Nanobody substitutions against the lectin ELEL-1

The target is the L-rhamnose-binding lectin ELEL-1: ELVSQLCLKKERVCEGSSLTISCPQKGAGISIARAIYGRTKTQVCPSDGATSNVNCKASNALNVVRDLCRGKSSCTVEASNDVFGDPCMHTYKYLELSYDCSK

The starting nanobody, numbered sequentially along its chain: QVQLVESGGGLVQAGGSLRLSCAASGYTSSIYAMGWFRQAPGKEREGVAAMYSRTGRTLYADSVKGRFTISRDKGKNTVYLQMDSLKPEDTATYYCAANNNRRGDSIYDHWGQGTQVTVSS

Modelled complex:
């Protein structure tokens, strides 16, 4: 539904950094709706070179983030090939999450 | 500093094989990944294969899967690209590259000078 998507929080970090998401309301937990590790747009996380491949997505990114954040109200995920594997060579990547807080 | 020297290129008939070598020297302890790229005249450089030091994981371009194999000799700081079932479209200058960014990003910042591979029909 459009209403449920309008309630989603969206966060992004560039490769090499960690992303922390949290649900501060007591009893609320993290529910991950979407996750991208890779690159789908040239203008996100700009860099000198290595931003032209926009067909780059780790296929299991959603499952990886859900496993890491399962049962937590605060979760930190590293945007790295160590966490997700490398979906494409010589491409500066980012981690982008959409999530909401549910009880 | 890291220096990369490729060797093993040459002329080969279609269906044949070549083995490329890349010797790394200098501050090699900082290398997180080594890989092979290729560039044909008038085309963009493309990734061919990579090997990641920490995990040992390998990665291949779809166009070479099942035909090319990346490997390493731990005692020599050398990576290899075994190229089997070569096709004329594999003709290119092949470059060895290394990613030594401590932040773990995927950018290759050290490059060899290249070795020519020519596959004749």
């Amino acid at each position: 539904e459009l209403v449920s998507q309008l309630c989603l929080k969206k966060e992004r970090v560039c490769e090499g950094s960690s992303l922390t998401i949290s649900c501060p309301q007591k009893g609320a937990g993290i529910s991950i709706a979407r996750a991208i590790y890779g690159r789908t747009k040239t203008q996100v996380c700009p860099s000198d070179g290595a931003t032209s491949n926009v067909n780059c997505k780790a296929s299991n990114a959603l499952n990886v983030v859900r496993d890491l954040c399962r049962g937590k109200s605060s979760c930190t995920v590293e945007a790295s090939n160590d966490v997700f594997g490398d979906p494409c060579m010589h491409t500066y990547k980012y981690l982008e999450l959409s999530y909401d807080c549910s009880k | 500093q890291v220096q990369l020297v490729e060797s093993g290129g040459g002329l080969v008939q279609a269906g044949g094989s070549l083995r490329l070598s890349c010797a790394a020297s200098g501050y090699t302890s900082s290398i997180y990944a080594m890989g092979w790229f290729r560039q044909a005249p008038g085309k963009e450089r493309e990734g061919v294969a990579a090997m990641y030091s920490r995990t040992g994981r390998t990665l291949y371009a779809d166009s070479v899967k099942g035909r090319f194999t990346i490997s390493r000799d731990k005692g020599k700081n050398t990576v290899y690209l075994q190229m089997d079932s070569l096709k004329p479209e594999d003709t290119a200058t092949y470059y060895c590259a290394a990613n030594n960014n401590r932040r773990g990003d995927s950018i290759y910042d050290h490059w060899g000078q290249g070795t020519q591979v020519t596959v004749s029909s």

All structures and binding effects here are model predictions, not experimental findings.

1. Q: Is the G104A+D105S mutant, altered in the binder's CDR3, likely to gain or lose affinity? A: It is predicted to gain, and both substitutions are kept. G104 only grazes target E15, whereas alanine packs against target Y92. S105 hydrogen-bonds to E15, probably a more comfortable arrangement than aspartate against another acid. Binder W111 also comes to rest on target H90.

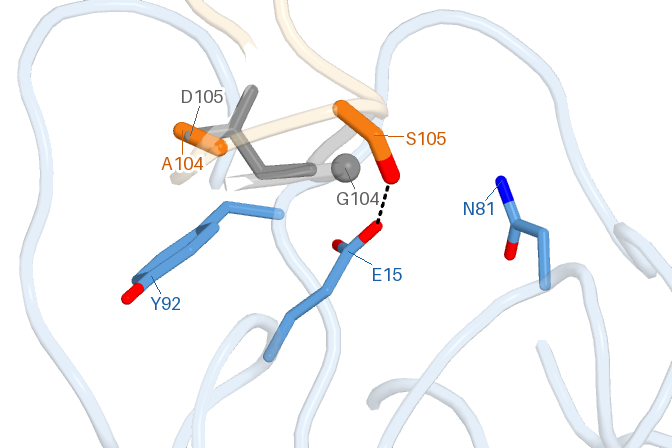
G104A+D105S with target E15, N81 and Y92; in all close-ups, old side chains are gray, new ones orange and target residues blue. These views use one predicted model apiece and draw its polar contacts as dashes; the text counts only contacts that most of the models share.

2. Q: How should Y52H+L59K+I107L rank against the best design so far? A: Far below it in predicted binding. The mutant has no reliable pose. In CDR2, Y52 had hydrogen-bonded to target D86 and L59 had packed against target D86 and M89, while CDR3's I107 lay on target A50 and Y92. Any of the changes could spoil that fit.

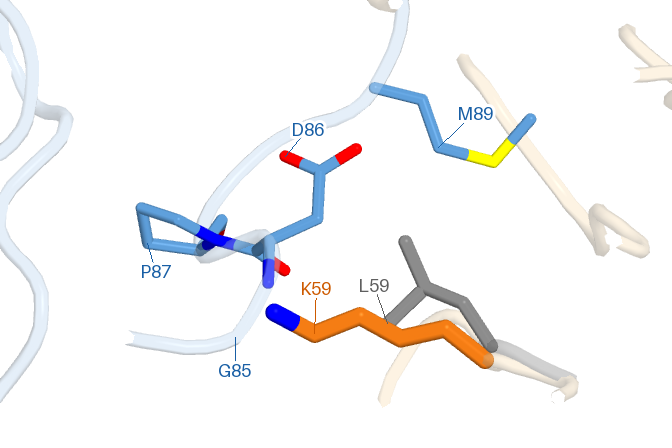
L59K, laid onto the earlier design's pose, with target G85, D86, P87 and M89.

3. Q: Does Y52R+I107Y lose or gain affinity? A: It loses heavily in the prediction, with no convincing placement. Arginine might seem a natural partner for target D86, but its shape differs from tyrosine's, and the ring at 107 may crowd target A50 and Y92.

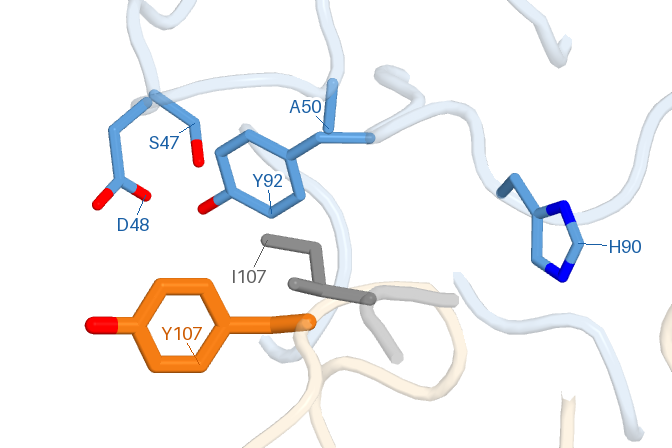
I107Y with target S47, D48, A50, H90 and Y92.

4. Q: Would Y52H+R54G give us a better binder? A: No, a much worse one is predicted, and its pose is uncertain. Glycine cannot make CDR2's salt bridge from R54 to target D82, and histidine may be too short to reach target D86.

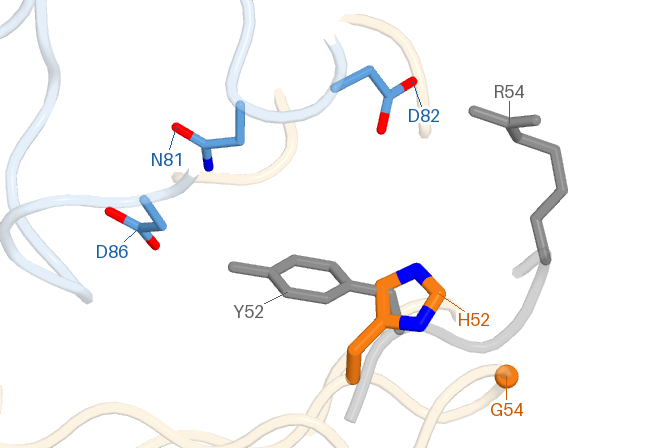
Y52H+R54G with target N81, D82 and D86.

5. Q: Is binding lower or higher after N99S+N100T+D109R? A: Much higher, by prediction, and this becomes the best design so far. None of these CDR3 positions touches the target steadily, before or after. However, binder R102 and R103 now form salt bridges with target E78, suggesting a repositioned loop, and the added positive charge may suit this acidic surface. The gain comes despite lost contacts from binder F37 to target M89, from S105 to target E15, and between the backbones of S106 and target H90.

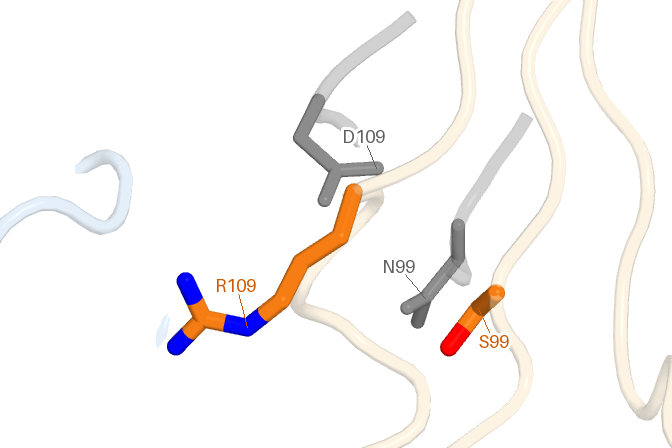
D109R and N99S, with no target residue close enough to draw.

6. Q: Would R103K+A104Q+S106T be a gain or a loss? A: A large predicted loss, leaving no dependable pose. R103 had engaged target G16, S18 and E78, and A104 had packed on target E15. S106 had hydrogen-bonded to target E15, N81, K93 and the T91 backbone, a close network where even threonine's extra methyl might not fit.

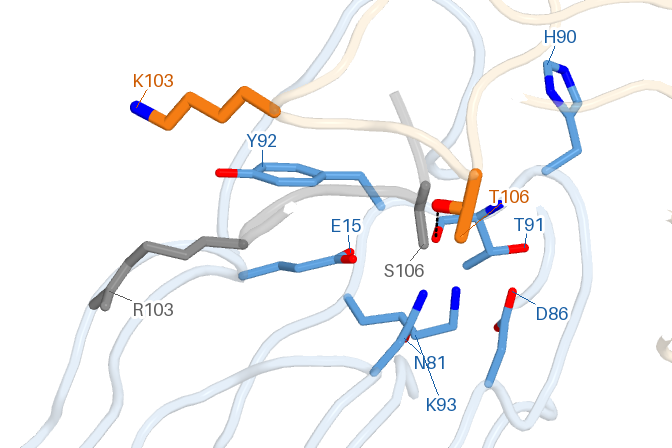
S106T and R103K with target E15, N81, D86, H90, T91, Y92 and K93.

7. Q: Is L59F+S106V likely to gain or lose affinity? A: It is expected to lose a great deal, and cannot be placed with confidence. Valine lacks the hydroxyl that S106 offers its polar partners, and phenylalanine may be too bulky against target D86 and M89.

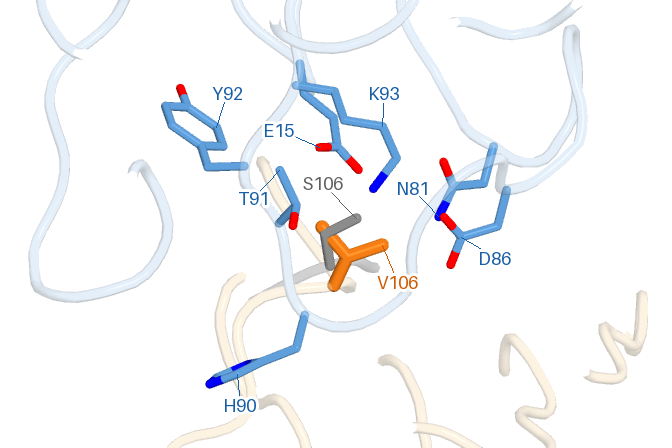
S106V with target E15, N81, D86, H90, T91, Y92 and K93.

8. Q: Where should Y52W+R102E rank? A: Far below the best design so far in predicted binding. W52 packs on target N81 and D86 but loses tyrosine's hydrogen bond to D86. The charge reversal at 102 removes salt bridges to target E78 and D82, and binder R103 also lets go of E78. New packing by binder F37 on target M89, and A104's move from target E15 to Y92, apparently cannot compensate.

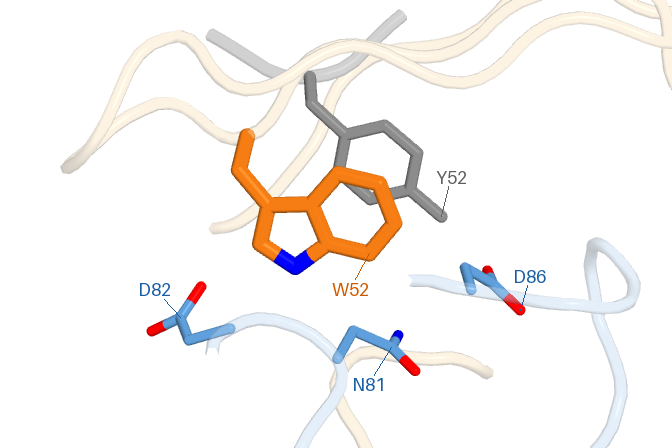
Y52W with target N81, D82 and D86.

9. Q: Does A33V+R57K lose or gain affinity? A: It gains in the prediction, and both substitutions carry forward. Position 33, in CDR1, makes no steady target contact either way. In CDR2, R57 brushes target G85 and D86, while lysine makes no lasting contact. Binder R102 adds packing on target D82, but the contacts do little to explain the gain.

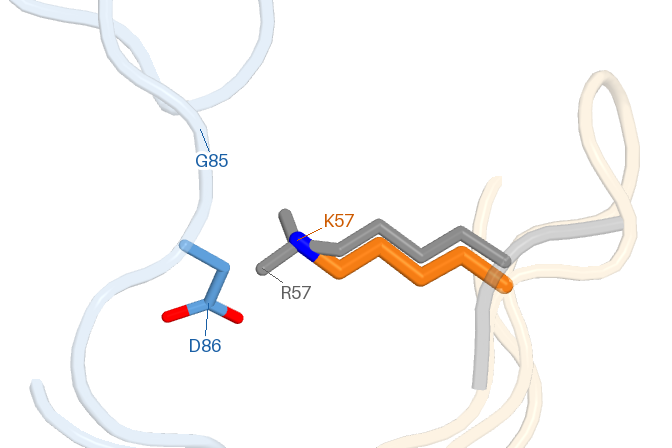
R57K with target G85 and D86.

10. Q: Would ordering S106N+Y108W get us a better binder? A: No, the model expects a far weaker one and finds no trustworthy pose. Asparagine is polar but may overfill serine's site. CDR3's Y108 had both packed against and hydrogen-bonded to target H90, and tryptophan changes the ring and removes the hydroxyl.

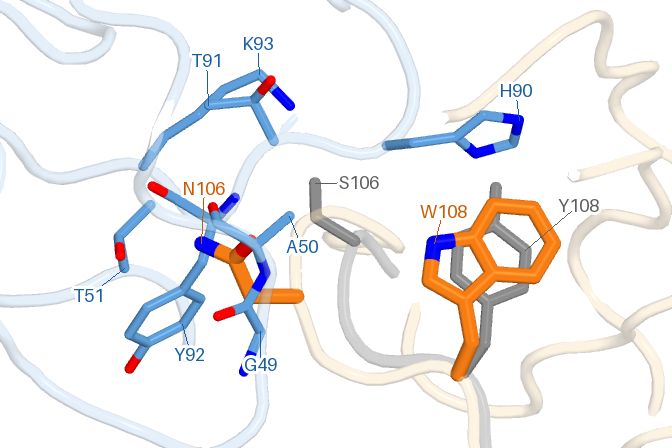
S106N+Y108W, laid onto the earlier design's pose, with target G49, A50, T51, H90, T91, Y92 and K93.

11. Q: Is binding lower or higher after Y32R+S106D? A: Predicted binding is much lower. D106 forms a salt bridge with target K93 and packs on target T91, but gives up serine's hydrogen bonds and sits near the like charges of target E15 and D86. That repulsion plausibly outweighs the bridge. In CDR1, R32 loses tyrosine's hydrogen bond to target D82, and binder R102 stops packing there.

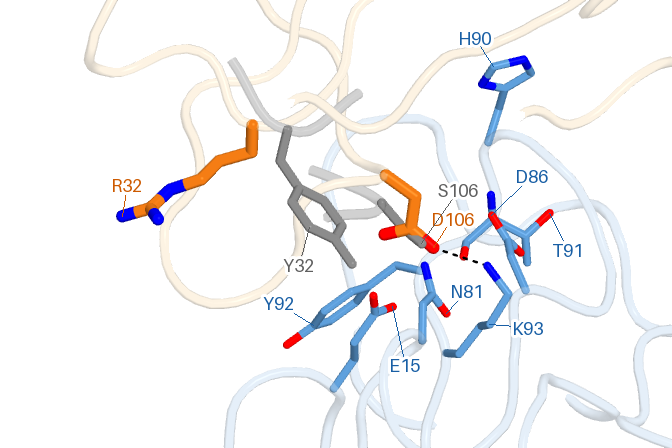
S106D and Y32R with target E15, N81, D86, H90, T91, Y92 and K93.

12. Q: Would R54S+Y108N be a gain or a loss? A: A severe computed loss, with the pose unresolved. Both replacements are polar but small: serine cannot form R54's salt bridge to target D82, and asparagine has no ring to lay against target H90.

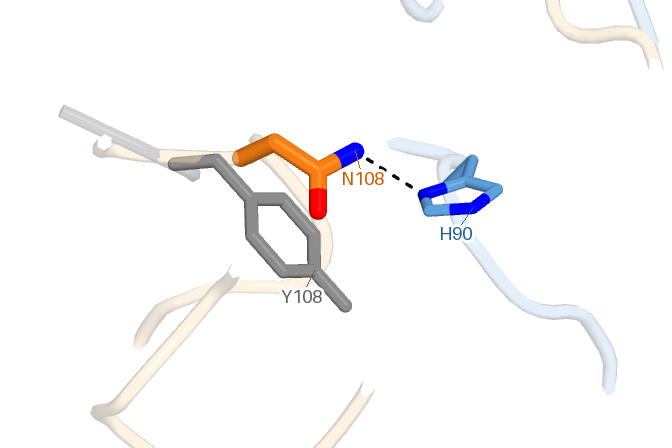
Y108N with target H90.

13. Q: Is Y32N+R54N+R103K likely to gain or lose affinity? A: It is predicted to lose. Neither asparagine keeps its predecessor's contact with target D82. K103 retains the backbone hydrogen bond and packing with target G16 but misses target E78, so charge alone seems insufficient here. Binder R102 also loses its salt bridges to E78 and D82.

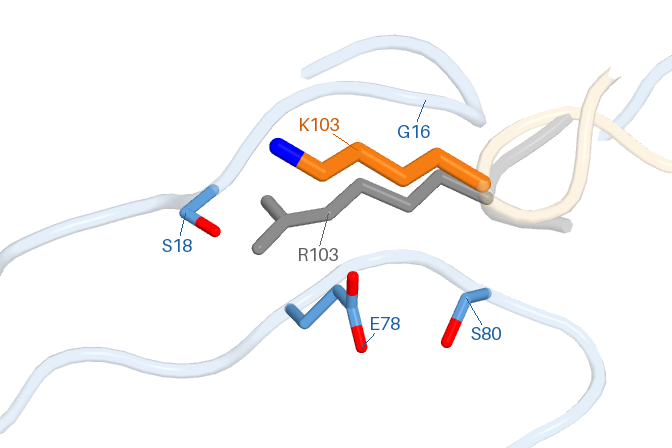
R103K with target G16, S18, E78 and S80.

14. Q: How should Y32H+R103K+S106H rank against the best design so far? A: Far below it in modelled binding, with no credible pose. The substitutions put at risk the Y32 bond to target D82 and the R103 bridge to target E78, and histidine is probably too large for the site of S106.

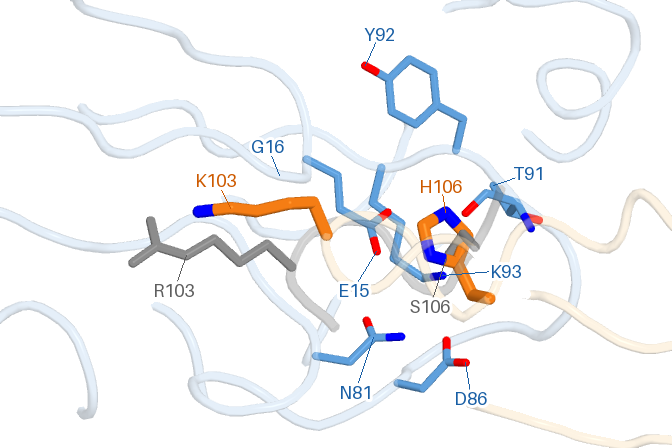
S106H and R103K with target E15, G16, N81, D86, T91, Y92 and K93.

15. Q: Does Y52F+R103Y+S105D lose or gain affinity? A: Predicted affinity falls sharply, and the placement is unreliable. Phenylalanine lacks the hydroxyl of Y52, which by now bonds to target N81 and D86. Y103 has no charge for target E78. S105 had hydrogen-bonded to target N81 and, through its backbone, E15, and aspartate would bring an acid back beside that glutamate.

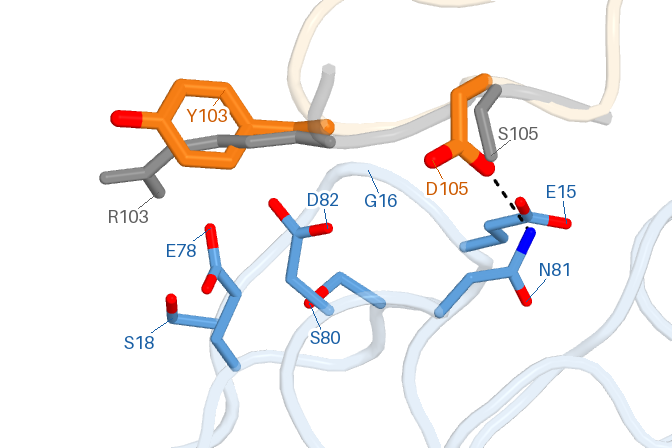
R103Y and S105D with target E15, G16, S18, E78, S80, N81 and D82.

16. Q: Would Y52R+S105N+S106N make a better binder? A: No, a far poorer one is expected, without a settled pose. All the replaced residues had hydrogen-bonded to target N81. Their successors can form hydrogen bonds too, but probably lack the right geometry.

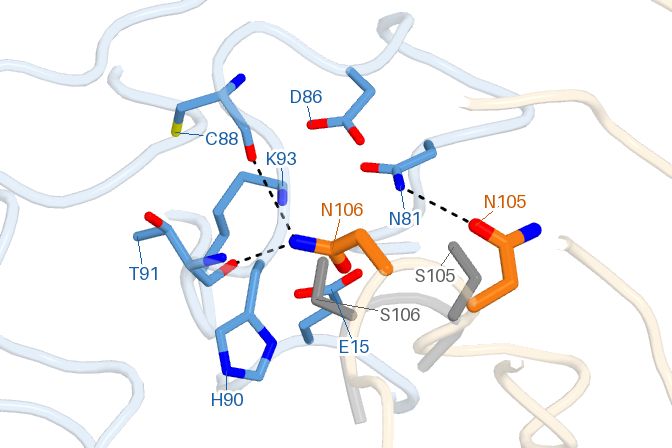
S106N and S105N with target E15, N81, D86, C88, H90, T91 and K93.

The best design overall is mutant 9, which carries A33V+R57K+N99S+N100T+G104A+D105S+D109R: QVQLVESGGGLVQAGGSLRLSCAASGYTSSIYVMGWFRQAPGKEREGVAAMYSRTGKTLYADSVKGRFTISRDKGKNTVYLQMDSLKPEDTATYYCAASTNRRASSIYRHWGQGTQVTVSS

Its predicted binding is far better than that of the starting nanobody, though the interface is modelled with only moderate confidence.

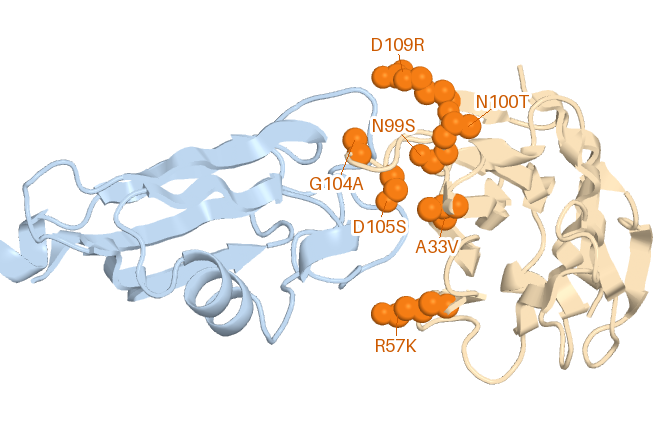
The final complex, with the target pale blue, the binder pale orange and side chains that differ from the start as orange spheres.

What does this target want? Since every mutant combines substitutions, preferences at single positions are inferences. The predictions favor arginines at binder 54, 102 and 103 to meet target D82 and E78, and small residues at 104 to 106 beside target E15. Serine suits 105 and especially 106, where it links target E15, N81, T91 and K93; every mutant replacing S106 fares far worse.

They also favor tyrosines at binder 32, 52 and 108, bonding respectively to target D82, to N81 and D86, and to H90. Nonpolar packing completes the interface: binder A50 and L59 on target M89, F37 on target H90, and I107 on target Y92.

The predictions argue against acids at binder 102, 105 and 106, extra bulk at 106, and swaps of the contacting tyrosines and arginines, even for similar residues. The gains come instead from small residues beside target E15 and from positions with little or no direct contact.